# Fitting a minibinder to the strands of AaxB

The surface we are looking at belongs to the pyruvoyl-dependent arginine decarboxylase AaxB from Candidatus Woykebacteria. The binder, a helical protein of 81 residues, covered a patch of strands and adjoining loops where small and nonpolar side chains lay beside a run of arginines and lysines.

Here is the target: MQITVTAGRGEGSTTLSAFDAALKDAGIHNYNIIKLSSVIPPGTKVVRRKWKNSPSEHGKKLFTVLADQRSDLLGRSIAAGIGWYQIADGRGIFAEHTDMIESLNAKEAEKNVAEKIEATIKDLCAHREYTFNKKNFQKVISSVEVRKKPTCTIVAAVYEAQAFGEPSPAINQ

And here is the starting design: DSSFFDGLTPEEKLDFLFEVAEDAAEEILDEGYAFGASLEFDYADAVFEEFGIDEDDVDLYNAFVDLLDSDEFEDLVDSLQ

Predicted complex (target, then binder):
């Protein structure tokens, strides 16, 4: 399967509408997001790009690992990020983190998120007896300064869209 | 016609795309864009569309995103700020 890591930033009159604007920038604002934890199935390829919104998918469930940070406090910086690690057969883990600092320095918020992500991924690898090799570790971080109005930044690892009312595969036994 | 680009090796394709990004770096900053993952993805999409490159070549696409996210390109962007 393919998992798409997308990112978005947005502003709005409220933190909720800023979140919708960030989802729109990432290509995922017309879905019902269902948050997943962190596990990457075997045979998975992770790609980094904007999600391609399809009109035929409007309102579907979107299974997603989501990092989101938002603030209406001017003069702050916010960051959201997802890191991941995969072993040779494509199995792996995501780690999502966010940060908010009281200065206009988005790069510092990104650095804080990057440090948390790497520390978490190393622990999640150790829990699964994966030998951590930094060249197999990747991350995406999106940050923004809160300058004029409520602001949001997100990173999302999108697994799949599924229509409502579809039954789960039958379990024979 | 994309026949020139299609005739390149994968390495030559990446070199070409990186030169396009380097040439545009100052223009991106002058337009008031804050660089980051969202812009990297938008820019990669725009370049692939402009040069008629197959967007389903996800390996090339993500290799280009790697170049945009590289310390080398980030240092270039920072030096213009």
């Amino acid at each position: 399967m393919q998992i798409t890591v997308t990112a978005g930033r947005g502003e709005g009159s409220t933190t909720l509408s800023a979140f919708d604007a960030a989802l729109k920038d990432a290509g995922i604002h017309n879905y019902n997001i269902i948050k997943l934890s962190s596990v990457i199935p075997p045979g998975t390829k992770v790609v980094r790009r904007k999600w391609k919104n399809s009109p035929s998918e409007h309102g579907k469930k979107l299974f997603t690992v989501l990092a989101d940070q938002r603030s209406d406090l001017l003069g702050r910086s916010i960051a959201a990020g997802i890191g991941w690690y995969q072993i040779a057969d494509g199995r792996g883990i995501f780690a999502e983190h966010t940060d908010m600092i009281e200065s206009l320095n988005a790069k510092e918020a990104e650095k804080n998120v990057a440090e948390k992500i790497e520390a978490t991924i190393k622990d999640l690898c150790a829990h699964r007896e994966y030998t951590f090799n930094k060249k197999n570790f990747q991350k995406v971080i999106s940050s923004v300064e809160v300058r004029k109005k409520p602001t949001c930044t997100i990173v999302a690892a999108v697994y799949e869209a599924q229509a409502f009312g579809e039954p789960s595969p039958a379990i024979n036994q | 016609d994309s026949s020139f680009f299609d005739g390149l090796t994968p390495e030559e394709k990446l070199d070409f795309l990186f030169e396009v990004a380097e040439d545009a770096a100052e223009e991106i900053l002058d337009e008031g864009y804050a660089f980051g993952a969202s812009l990297e993805f938008d820019y990669a999409d725009a370049v692939f569309e402009e040069f008629g490159i197959d967007e389903d070549d996800v390996d090339l696409y993500n290799a280009f995103v790697d170049l945009l996210d590289s310390d080398e390109f980030e240092d270039l962007v920072d030096s213009l700020q």

All structures here were predicted, and every verdict on binding was computed from their interfaces rather than measured.

At the start, Phe41 on the binder's third helix lay among the target's Thr6, Ala7, Arg48, Arg49, Lys50 and Val140. The fourth helix ran along the target from Lys45 to Arg49, and acidic binder residues paired with the positive charges around it.

## 1. Ala37→Leu/Phe41→Trp

Ala37→Leu/Phe41→Trp ranked worse than the start, which remained the working design. On the binder's third helix, Ala37 had only grazed the target's Ala7, Val140 and Ile141, while Phe41 was closely surrounded. The mutant could not be placed reliably, so its contacts were unknown. The extra bulk may have crowded the interface, but we cannot blame either mutation alone.

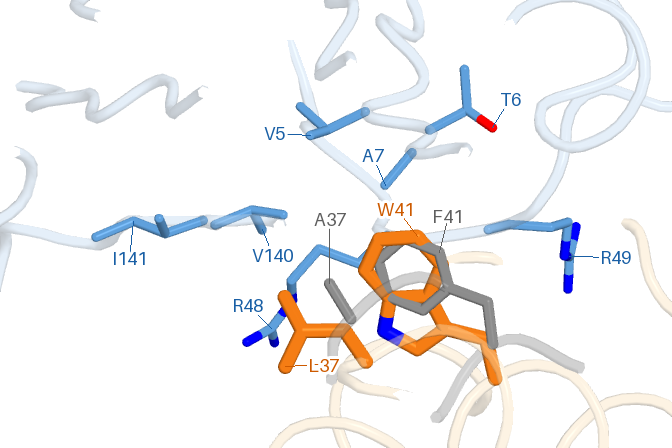
Ala37→Leu/Phe41→Trp near the target's Ala7, Arg48 and Val140, with old side chains in gray, new ones in orange and target residues in blue. Throughout, dashed lines are the polar contacts of just the one model drawn; the discussion ignores those that don't recur across predictions.

## 2. Gly36→Ser/Val58→Leu

Gly36→Ser/Val58→Leu was predicted to strengthen binding and became the working design. In the binder loop before the third helix, glycine had made no lasting contact, whereas serine hydrogen-bonded to the target's Ser142. On the fourth helix, the longer leucine kept valine's contact with the target's Val47 and also reached Arg49, whose side chain offers a nonpolar stem. Elsewhere, binder Ser38 settled against target Gly8, and binder Asp56 gained a salt bridge to Arg49.

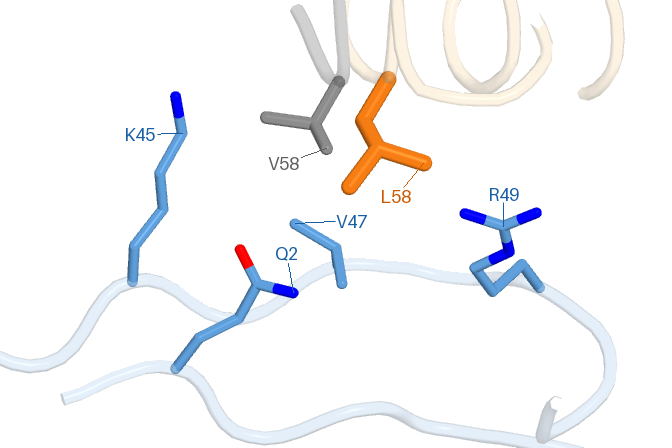
Val58→Leu beside the target's Lys45, Val47 and Arg49.

## 3. Phe35→Tyr

With Phe35→Tyr, the ranking was essentially unchanged, and phenylalanine stayed. This binder loop residue went from brushing the target's Glu110 to resting against Lys107 on the same helix, an exchange that apparently offered little.

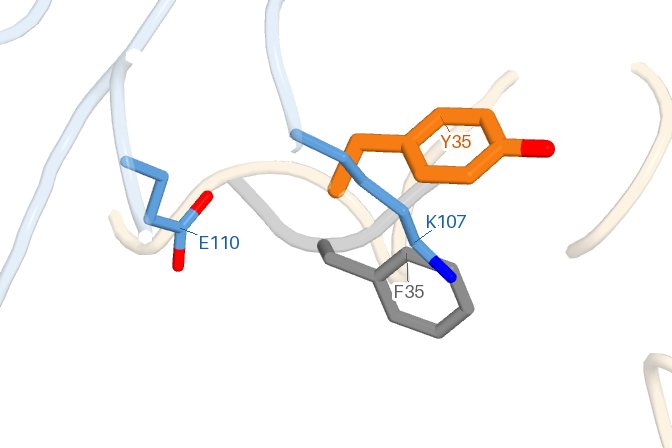
Phe35→Tyr with the target's Lys107 and Glu110.

## 4. Ser36→Gly

The reversal Ser36→Gly was predicted to weaken binding, so serine was retained. Without the hydroxyl, the binder loop lost its hydrogen bond to the target's Ser142. Because Leu58 stayed in place, this comparison showed that serine contributed in its own right, probably through that bond and perhaps by making the loop less flexible.

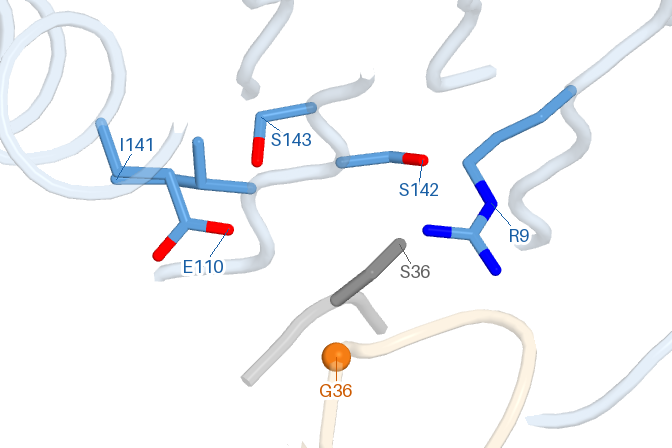
Ser36→Gly near the target's Ile141, Ser142 and Ser143.

## 5. Asp45→Gln/Asp66→Tyr

The design carrying Asp45→Gln/Asp66→Tyr ranked far worse and was dropped. On the third helix, glutamine lay against the target's Lys50, which aspartate had only skimmed. On the fourth, tyrosine replaced a salt bridge to the target's Arg48 with a glancing contact, and the backbone of binder Asn62 lost its hydrogen bond to that arginine. New contacts from binder Ser36 and Val65 did not compensate. The disruption around Arg48 seemed the likeliest cause, although both mutations removed negative charge from beside a positive surface.

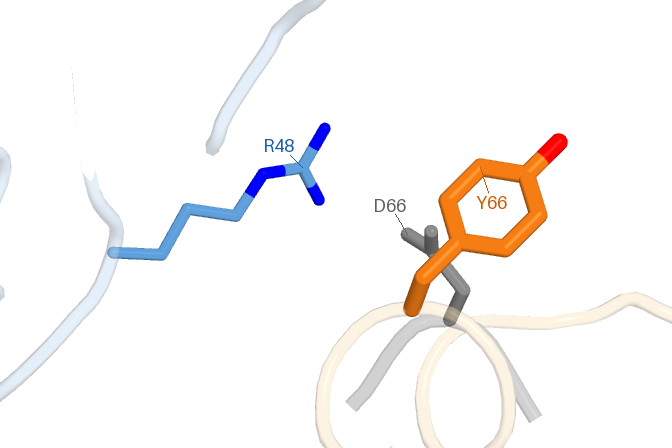
Asp66→Tyr next to the target's Arg48.

## 6. Phe35→Glu/Glu49→Asp

Phe35→Glu/Glu49→Asp left predicted binding about where it was, and neither mutation was kept. The new loop glutamate made only faint contact with the target's Lys107, Glu110 and Ser143. Binder position 49, on the third helix, engaged the target with neither side chain. An aromatic ring at position 35 therefore looked dispensable.

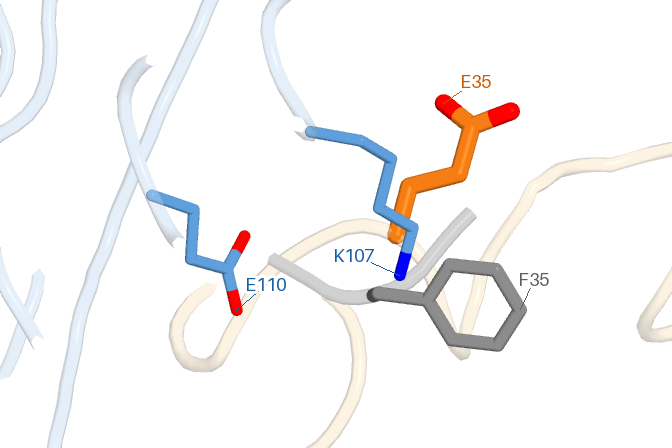
Phe35→Glu alongside the target's Lys107 and Glu110.

## 7. Tyr43→Phe/Glu74→Asp/Val77→Leu

Together, Tyr43→Phe/Glu74→Asp/Val77→Leu were predicted to stabilize the complex, and all three entered the working design. Binder positions 43, on the third helix, and 77, on the fifth, had no persistent target contact before or after. Shortening Glu74, also on the fifth helix, actually removed a salt bridge to the target's Lys107. So the contacts did not explain the gain. Better packing within the binder was one possibility, but no single mutation could be credited.

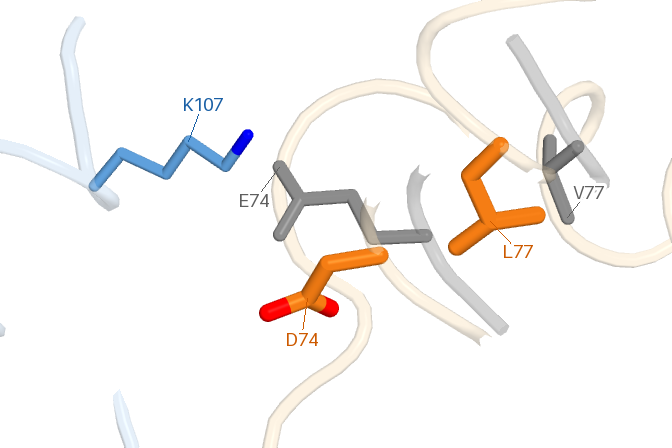
Glu74→Asp/Val77→Leu, shown with the target's Lys107.

## 8. Ala37→Ile

Ala37→Ile was predicted to destabilize the complex, and alanine stayed. In the working design, the backbone of Ala37 hydrogen-bonded to the backbone of the target's Ile141. Isoleucine leaned on Val140 and Ser142 instead. Its binder neighbours lost ground too: Ser36 gave up its packing against Ser142 and its bond to the backbone of target Ser143, and Ser38 left target Ala7. A bulky side chain probably held this segment away from the strand, which would also fit the leucine in design 1.

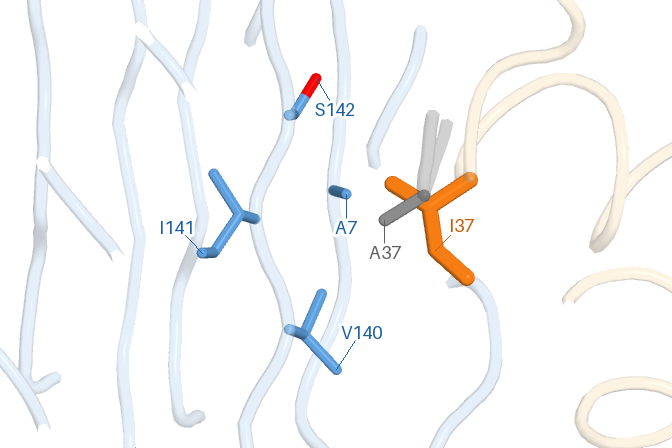
Ala37→Ile among the target's Ala7, Val140, Ile141 and Ser142.

## 9. Asp1→Ser

Asp1→Ser made no real difference to the ranking and was not adopted. At the binder's amino terminus, neither residue held on to the target.

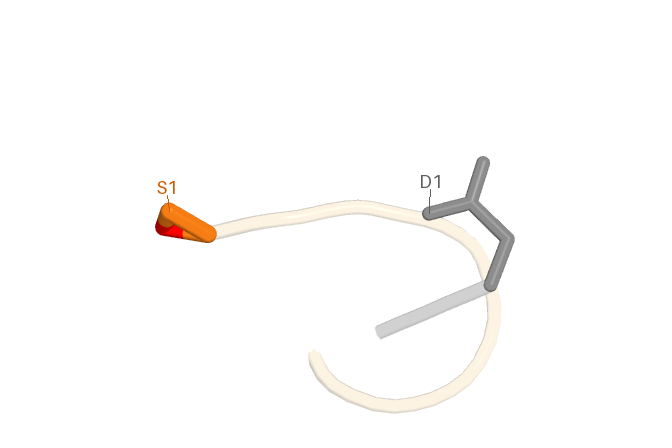
Asp1→Ser, with the old binder overlaid on the new pose and no target residue near enough to draw.

## 10. Tyr61→Trp

After Tyr61→Trp, the design ranked about level, so tyrosine remained. Both rings, on the fourth helix, lay against the target's Arg49, and tryptophan added a hydrogen bond to the backbone of Arg48. Binder residues 32 to 34 also gained hydrogen bonds. However, binder Ser38 lost its bonds to target Asp25 and Lys50, and binder Leu39 slipped off target Arg9. The gains and losses may have cancelled.

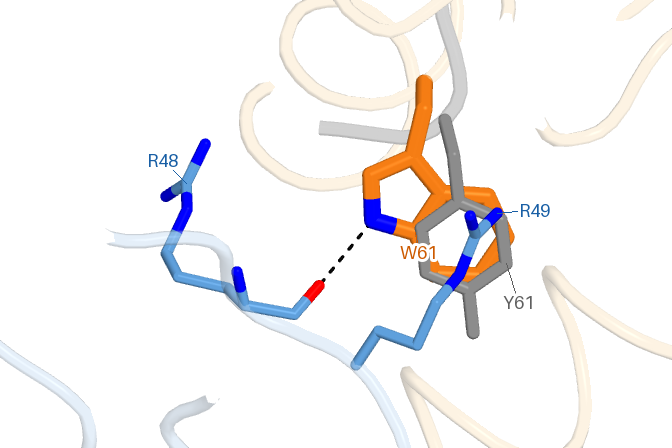
Tyr61→Trp beside the target's Arg48 and Arg49.

## 11. Leu29→Ala

Leu29→Ala ranked better and was carried forward. This position on the binder's second helix made no sustained target contact with either side chain. Elsewhere, binder Ala37 gained packing against target Ser142, while binder Ser38 and Phe41 lost theirs against target Arg9 and Val140, respectively. These shifts gave no clear explanation, though the smaller residue may have let the binder seat itself differently.

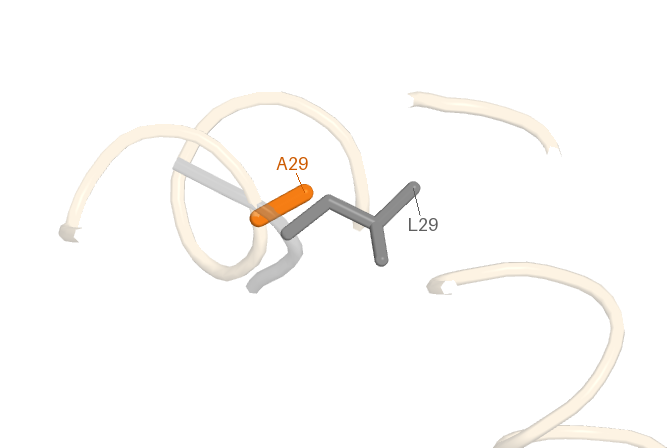
Leu29→Ala, with no target residue close enough to show.

## 12. Ala44→Val

Predicted binding held steady with Ala44→Val, and the working design did not change. Neither residue at this third-helix position engaged the target. Binder Phe41 regained its contact with the target's Val140, without evident benefit.

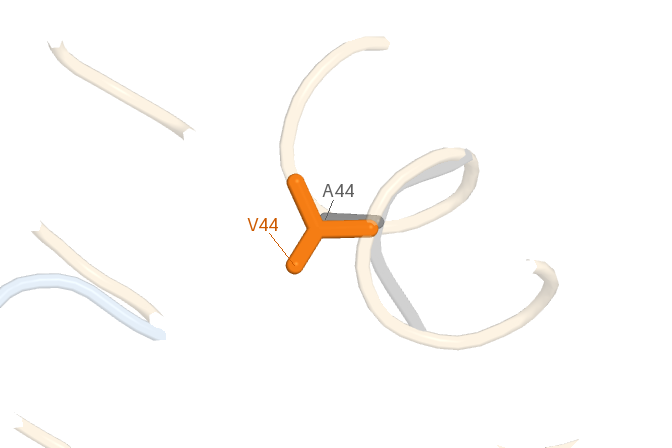
Ala44→Val, too far from the target for any of its residues to appear.

## 13. Asp1→Ser/Asp42→Ser

Asp1→Ser/Asp42→Ser ranked on a par with the working design and was set aside. The terminus again stayed out of the interface. On the third helix, Asp42 had formed a salt bridge with the target's Lys50 while sitting near the like charge of target Asp25. Serine hydrogen-bonded to Lys50, so it plausibly traded away both an attraction and a repulsion. Meanwhile, binder Ser38 exchanged its side-chain bonds to Asp25 and Lys50 for contacts with target Arg9 and Ser142.

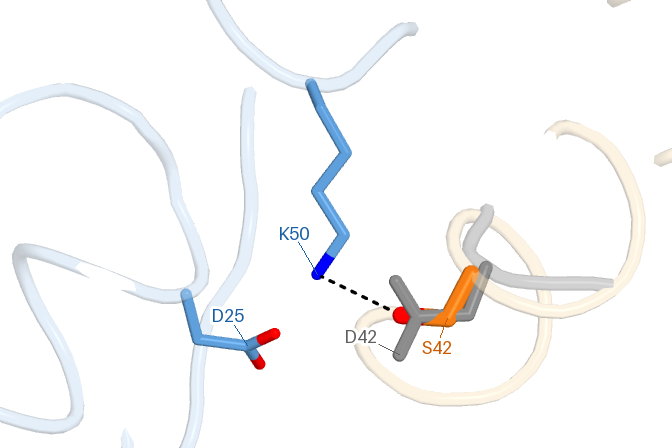
Asp42→Ser with the target's Asp25 and Lys50.

## 14. Leu76→Tyr

For Leu76→Tyr, the prediction was weaker binding, and leucine was kept. Neither side chain on the fifth helix made a stable target contact. Even so, binder Tyr33 lost its packing against target Arg9, and binder Ser38 moved against that arginine while losing its backbone bond to target Lys50. The larger, more polar ring may have disturbed the binder's own fold.

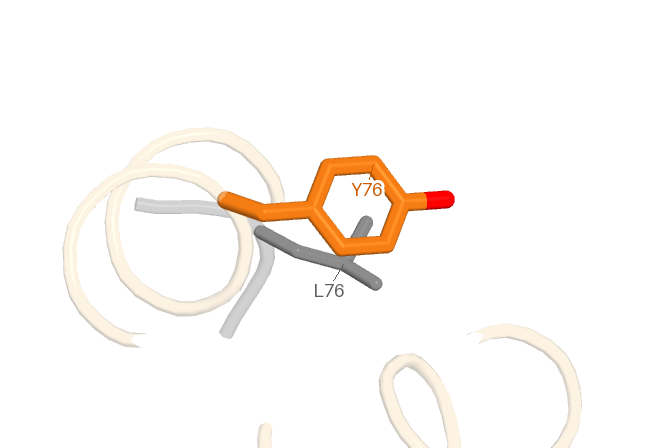
Leu76→Tyr, with no target residue within drawing range.

## 15. Phe35→Tyr/Leu39→Asp/Leu58→Val

Phe35→Tyr/Leu39→Asp/Leu58→Val was predicted to destabilize the complex greatly and was rejected. The backbone of binder Phe35 had by now been bonding to the target's Lys107, but tyrosine merely grazed target Arg9. On the third helix, aspartate replaced leucine's packing against Arg9 with a salt bridge. Valine at position 58 kept the target's Val47 but no longer reached Arg49.

Although binder Phe41 and Asn62 gained contacts, Tyr33 left Arg9, and Ser36 and Ala37 lost their bonds to the target backbone at Ser143 and Ile141. Since Phe35→Tyr had been neutral in an earlier background, suspicion fell on the other two mutations, but their effects could not be separated.

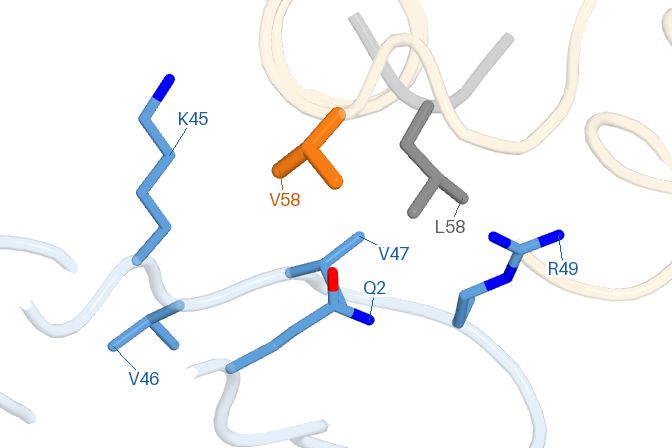
Leu58→Val near the target's Lys45, Val46, Val47 and Arg49.

## What this target wants from a binder

Design 11 was the best overall. It carried Leu29→Ala/Gly36→Ser/Tyr43→Phe/Val58→Leu/Glu74→Asp/Val77→Leu, ranked far better than the start and had a confidently predicted interface.

Here is its sequence: DSSFFDGLTPEEKLDFLFEVAEDAAEEIADEGYAFSASLEFDFADAVFEEFGIDEDDLDLYNAFVDLLDSDEFDDLLDSLQ

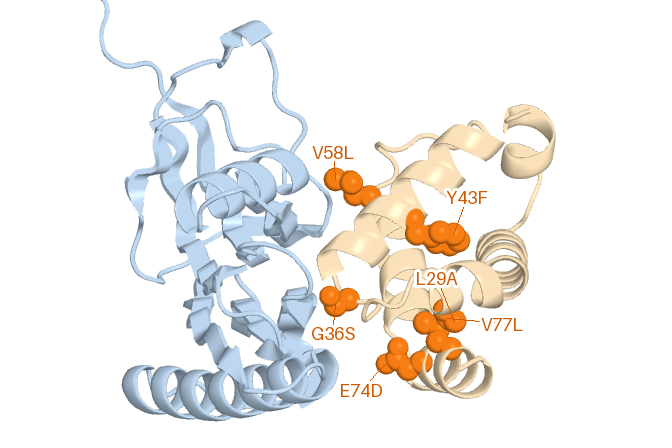
The whole final complex, with the target in pale blue, the binder in pale orange and side chains that differ from the start as orange spheres.

The predictions favored a close approach to the target strand from Ile141 to Ser143, with a hydrogen-bonding serine at binder position 36 and a small alanine at 37. Next to these, binder Ser38 bonded to target Asp25 and Lys50. The best design also placed aromatic or nonpolar side chains against the target's arginines: Tyr33 and Leu39 at Arg9, Phe41 at Arg48 and Arg49, and Leu58 and Tyr61 at Arg49. Around them, the binder's acidic Glu55, Asp56, Asp59 and Asp66 supplied salt bridges, although none was tested alone.

Binder positions 1, 35, 42, 44, 49 and 61 each tolerated some change. Away from the interface, the predictions preferred alanine to leucine at 29 and leucine to tyrosine at 76. They argued against glycine at 36 and bulk at 37. Less certainly, because those mutations came in combinations, they also discouraged enlarging Phe41, removing the acids at 45 and 66, and giving up the leucines at 39 and 58.